Student: The target is an HPt domain-containing protein from Bacteroidota: MQQEFKHVDISFLKNMTSDDPLIMSEIIQLFKMEVPKYLHDIYLHLNSKNWNELSAAAHKAKSSFALMGINESVSNLKDLEIKSKNQIEIETFTSLVQNIERVYHEAMKELEPLI

The starting binder is an antibody Fv: VH: EVQLVQSGPELKKPGASVKVSCKASGYTFTGQIMNWVRQAPGQGLEWMGWIFMSFGLLTYADDFKGRFVFSLDTSVSTAYLQISSLKAEDTAVYYCERMTEESNWGQGTLVTVSS VL: DIQVTQSPSSLSASVGDRVTITCITSTDIKKVLNWYQQKPGKVPKLLISGASNLNPGVPSRFSGSGSGTDFTLTISSLQPEDVATYYCLQLYKNPWTFGQGTKVEIK

Where does it sit?

Tutor: On a mostly helical site spanning P36 to E53, including a loop at K49 and N50, and Q98 to H105. All structures and binding effects here come from computer models rather than measurements. H: and L: mark the binder's heavy and light chains, each numbered sequentially; unprefixed residues are the target's.

Student: What does H:F55H + L:S49D do?

Tutor: It is predicted to be very harmful. H:F55 in CDR-H2 lies against P36, L39, E101, Y104 and H105, and framework residue L:S49 against S48. The variant has no reliable pose, so neither swap can be singled out.

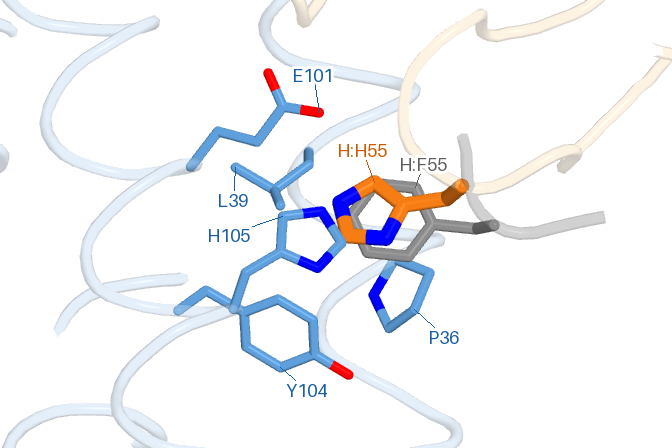
H:F55H near P36, L39, E101, Y104 and H105, with the old side chain gray, the new orange and target residues blue. Dashes in these pictures mark polar contacts in a single prediction; the text follows the consensus of the predictions, so the two can differ.

Student: And L:G50F?

Tutor: It comes out far behind in the prediction. This CDR-L2 glycine hydrogen-bonds to S48, backbone to backbone. Phenylalanine yields no trustworthy pose, perhaps because so close an approach leaves no room for a ring.

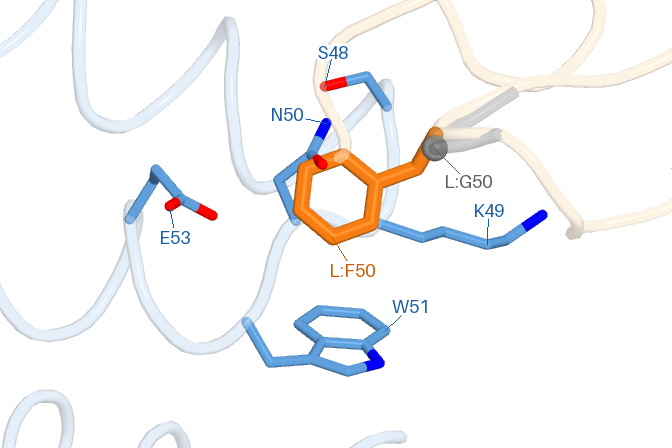
L:G50F overlaid on the earlier pose, with S48, K49, N50, W51 and E53.

Student: What about H:E101P + L:N53I?

Tutor: The pair is expected to help and becomes the current lead. In CDR-H3, proline trades a hydrogen bond to T94 for contact with N47. In CDR-L2, isoleucine still meets K49, and may suit that lysine's hydrocarbon stem. Either swap could be responsible.

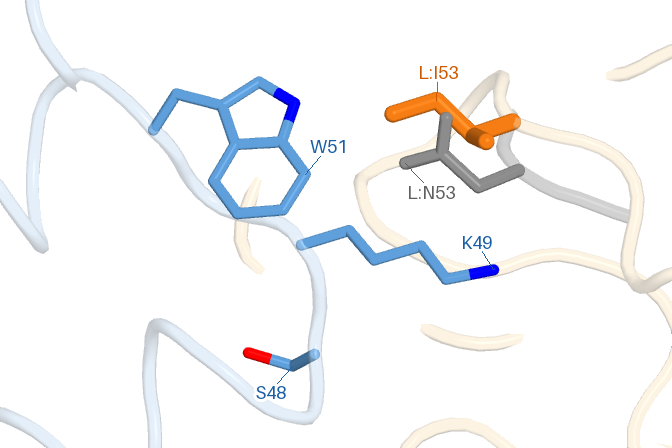
L:N53I beside S48, K49 and W51.

Student: How does H:S54V fare?

Tutor: It is predicted to be harmless, with no gain, so the lead stands. Serine's hydrogen bond to E101 disappears, valine only grazes H105, and H:L57 picks up P36. That bond seems dispensable.

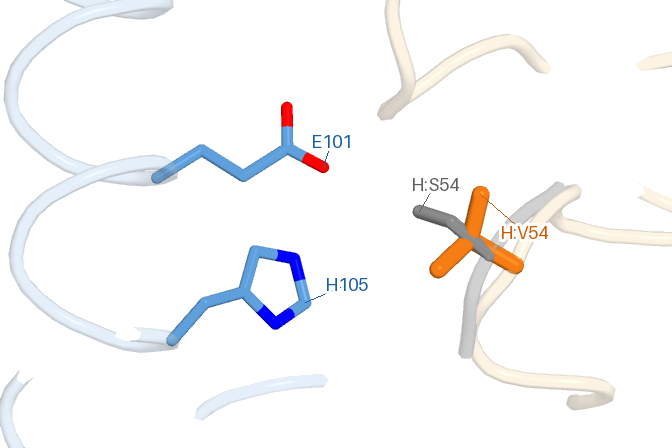
H:S54V with E101 and H105.

Student: What happens with L:N94D?

Tutor: It comes out ahead in the prediction and is carried forward. Neither residue at this CDR-L3 position touches the target consistently, so contacts don't explain the gain.

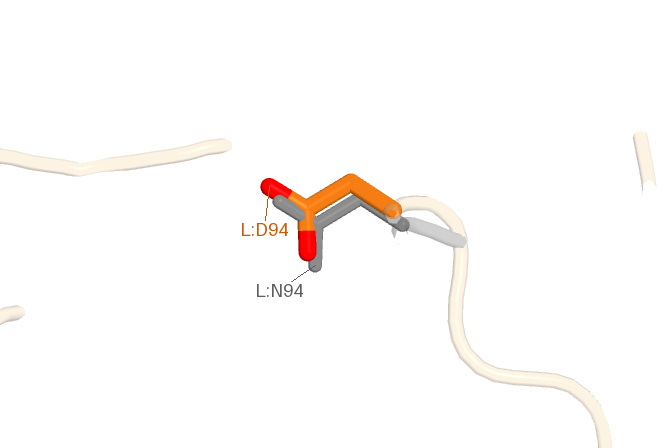
L:N94D, with no target residue close enough to draw.

Student: And L:G50Q?

Tutor: That is expected to hurt badly. Glutamine reaches K49 and N50 and hydrogen-bonds to the K49 backbone, but the bond to S48 goes. H:I33 also loses Y43, L:K30 loses E53 and L:V32 loses H45. Together with the phenylalanine trial, this suggests that a sizeable side chain here disturbs the wider fit.

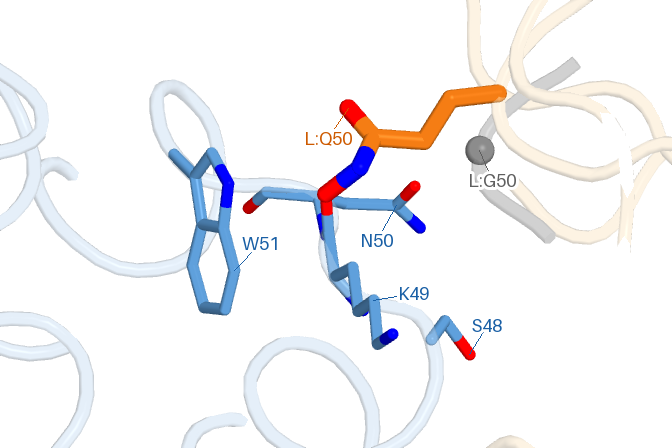
L:G50Q among S48, K49, N50 and W51.

Student: What does L:K93R do?

Tutor: The prediction is essentially unchanged, and lysine stays. Both residues are positively charged, and neither makes lasting target contact from this spot in CDR-L3.

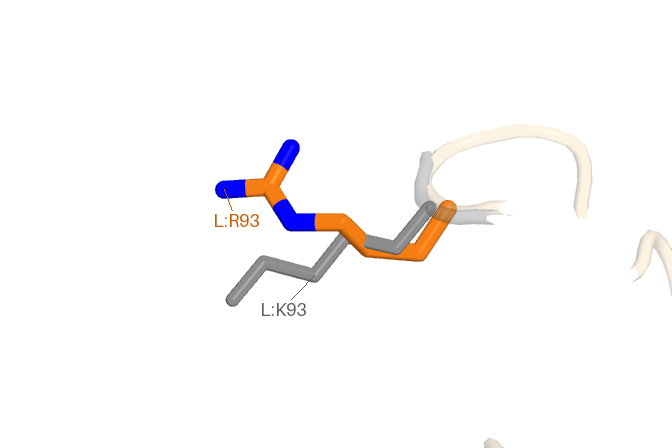
L:K93R, with no target residue within drawing range.

Student: How about H:T100Y?

Tutor: It falls far behind in the prediction. This CDR-H3 threonine only brushes N47, whereas tyrosine presses against Y43, L46 and N47. Meanwhile H:P101 exchanges its packing on N47 for a backbone hydrogen bond, and L:S49 loses K49. The ring may gain its contacts by displacing its neighbors.

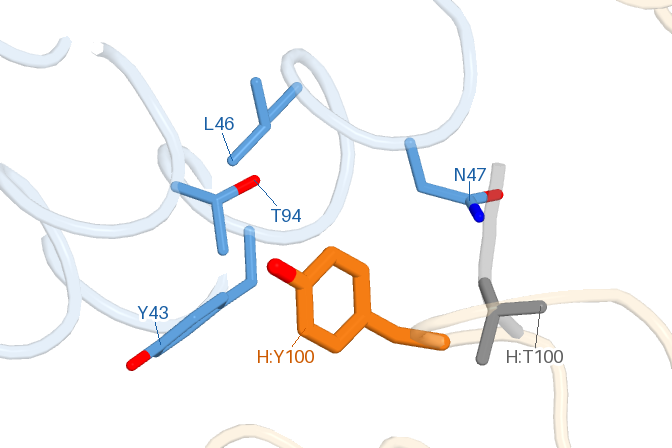
H:T100Y with Y43, L46, N47 and T94.

Student: And H:W50K?

Tutor: It is predicted to be neutral and isn't kept. The CDR-H2 tryptophan rests on H40; lysine does too, adding a hydrogen bond. H:M99 gains S48, while H:I33 loses Y43 and H:L57 loses K37. These changes may roughly cancel.

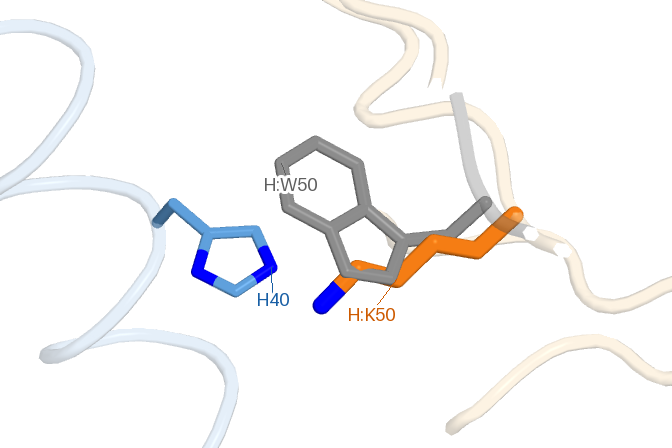
H:W50K beside H40.

Student: What comes of H:S54G + H:F55L?

Tutor: The pair is expected to hurt. Position 54 has little contact before or after. Leucine keeps P36, L39, Y104 and H105 but misses E101. It may fill the patch less well than a ring, or glycine may loosen the loop; the trial can't separate these.

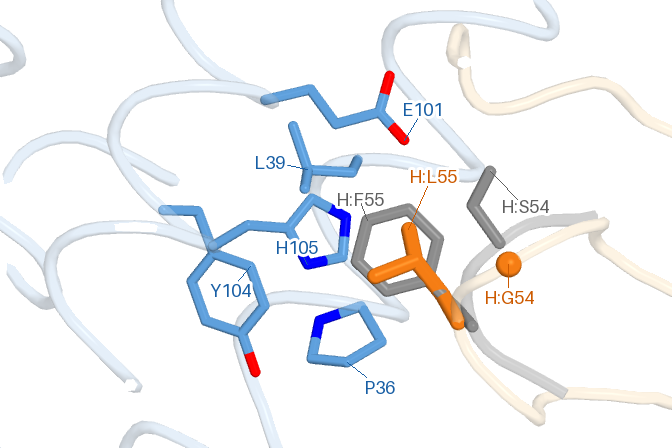
H:S54G + H:F55L with P36, L39, E101, Y104 and H105.

Student: And L:K30R + L:L54F?

Tutor: They come out level in the prediction, leaving the current lead in place. In CDR-L1, arginine keeps a positive side chain against the acidic E53. In CDR-L2, phenylalanine skims K49, just as leucine does.

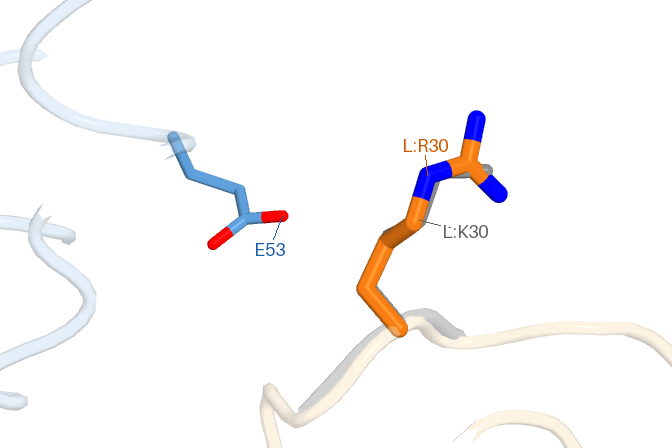
L:K30R next to E53.

Student: What about L:V32N?

Tutor: It is predicted to be harmful. The CDR-L1 valine nestles against H45, N50 and E53. Asparagine hydrogen-bonds to N50 and E53 but loses H45. Polar groups give up water to form such bonds, so these may not repay the lost nonpolar packing.

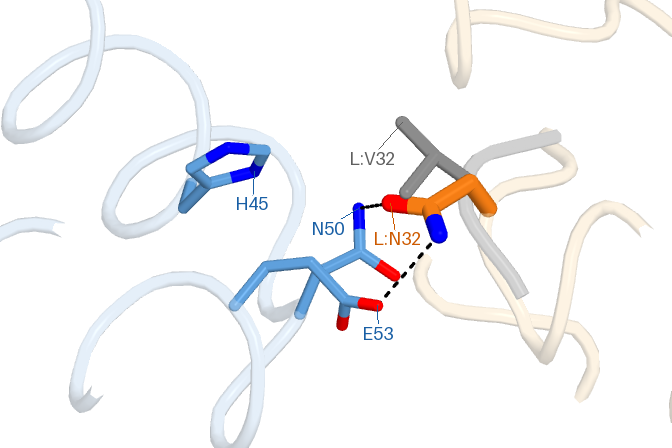
L:V32N with H45, N50 and E53.

Student: How does H:I33Q + L:S49E turn out?

Tutor: Far behind in the prediction. H:I33 in CDR-H1 spans H40, Y43 and L44; glutamine keeps only H40, with a hydrogen bond. Glutamate retains serine's contacts with S48 and K49, yet L:G50 loses its bond to S48, H:P101 loses N47 and L:V32 loses H45. Lost hydrophobic packing and crowding near the loop are both plausible causes.

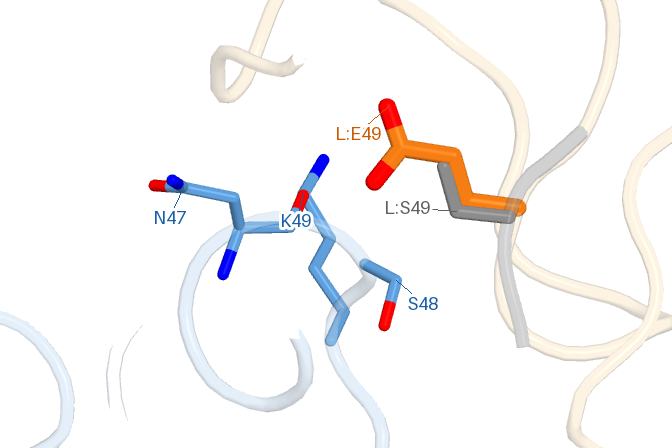
L:S49E beside N47, S48 and K49.

Student: And H:F29S?

Tutor: It is predicted to be helpful and joins the current lead. Neither side chain has a persistent target contact. An effect on the shape of CDR-H1 is conceivable, but the contacts offer no explanation.

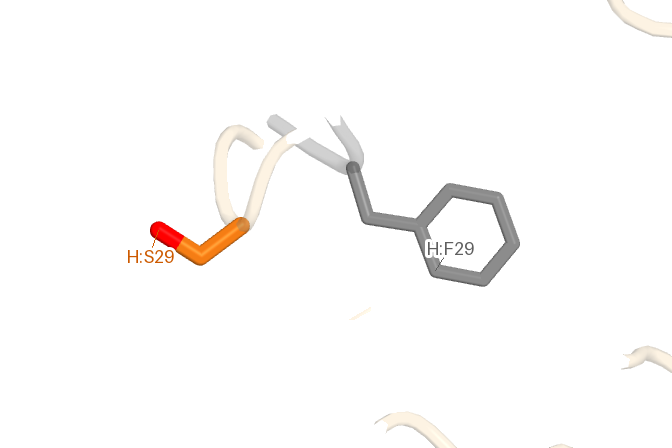
H:F29S, with no target residue near enough to show.

Student: What does H:S54V + H:F55Y do?

Tutor: It is expected to help, and both swaps are kept. Tyrosine still covers P36, L39, E101 and H105 and now hydrogen-bonds to the last two, though Y104 drops away. H:T30 gains Q98, while L:V32 loses H45 and L:L91 loses L44. Valine only grazes H105 and was neutral alone in an earlier lead, so tyrosine's hydroxyl is the likelier cause.

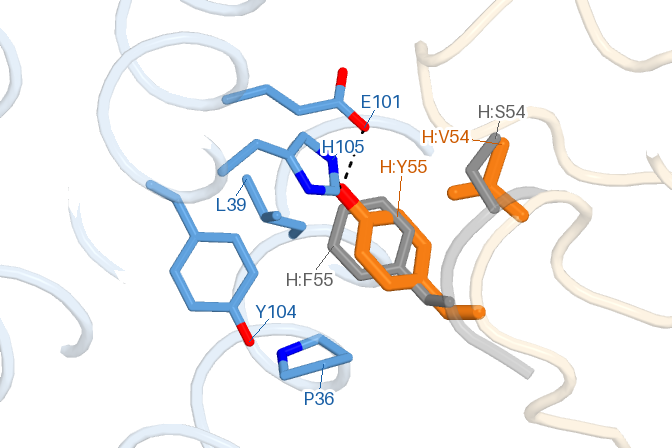
H:S54V + H:F55Y with P36, L39, E101, Y104 and H105.

Student: And H:F52I + L:L91K?

Tutor: That is predicted to be severely harmful. H:F52 in CDR-H2 sits against L39, H40 and Y43, while L:L91 in CDR-L3 lightly touches L44 and S48. No dependable pose emerges. Removing the ring or placing a charge near L44 could each be costly.

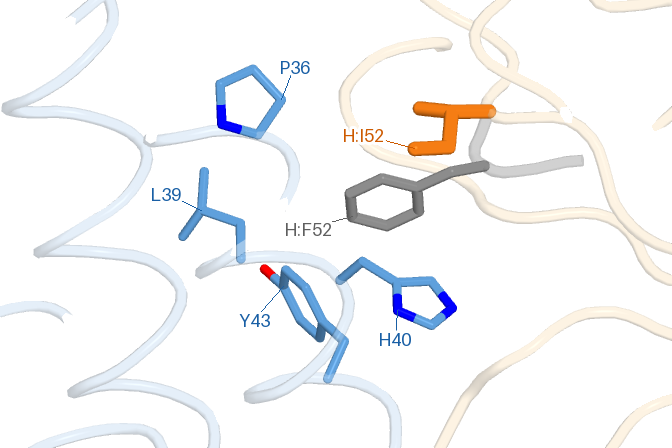
H:F52I superimposed on the earlier pose, with L39, P36, H40 and Y43.

Student: Which design is best overall?

Tutor: The one carrying H:F29S + H:S54V + H:F55Y + H:E101P + L:N53I + L:N94D. It comes out far ahead of the start in the prediction, with a confidently modelled interface, though real binding is unknown.

Its sequence is: VH: EVQLVQSGPELKKPGASVKVSCKASGYTSTGQIMNWVRQAPGQGLEWMGWIFMVYGLLTYADDFKGRFVFSLDTSVSTAYLQISSLKAEDTAVYYCERMTPESNWGQGTLVTVSS VL: DIQVTQSPSSLSASVGDRVTITCITSTDIKKVLNWYQQKPGKVPKLLISGASILNPGVPSRFSGSGSGTDFTLTISSLQPEDVATYYCLQLYKDPWTFGQGTKVEIK

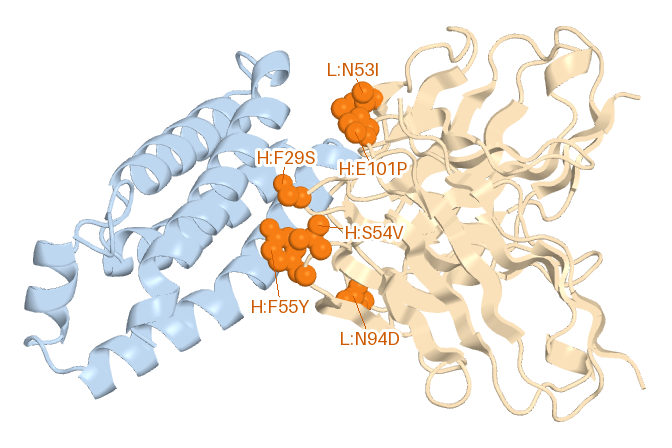
The final complex, with the target pale blue, the binder pale orange and side chains that differ from the start as orange spheres.

Student: So what does this target want from a binder?

Tutor: The predictions favor hydrophobic cover over L39, H40, Y43 and L44, supplied by H:I33, H:F52, H:M99 and L:W96. At H:55 they favor an aromatic ring, apparently best as tyrosine bonding to E101 and H105. Backbone hydrogen bonds from H:G31 to E101 and H:M99 to N47 complete the heavy chain's hold.

Around the target's loop, they favor glycine at L:50, preserving the bond to S48, and valine over asparagine at L:32. H:P101 against N47 and L:I53 against K49 are favored as a pair. H:50 tolerates tryptophan or lysine, and L:30 either lysine or arginine. H:S29 and L:D94 are predicted to help without steady contact.

Avoid bulk at L:50 and H:100, and be wary of acidic residues at L:49, although those were only tried alongside other swaps. Extra hydrogen bonds are not enough here: the predictions favor them where the surrounding fit largely survives.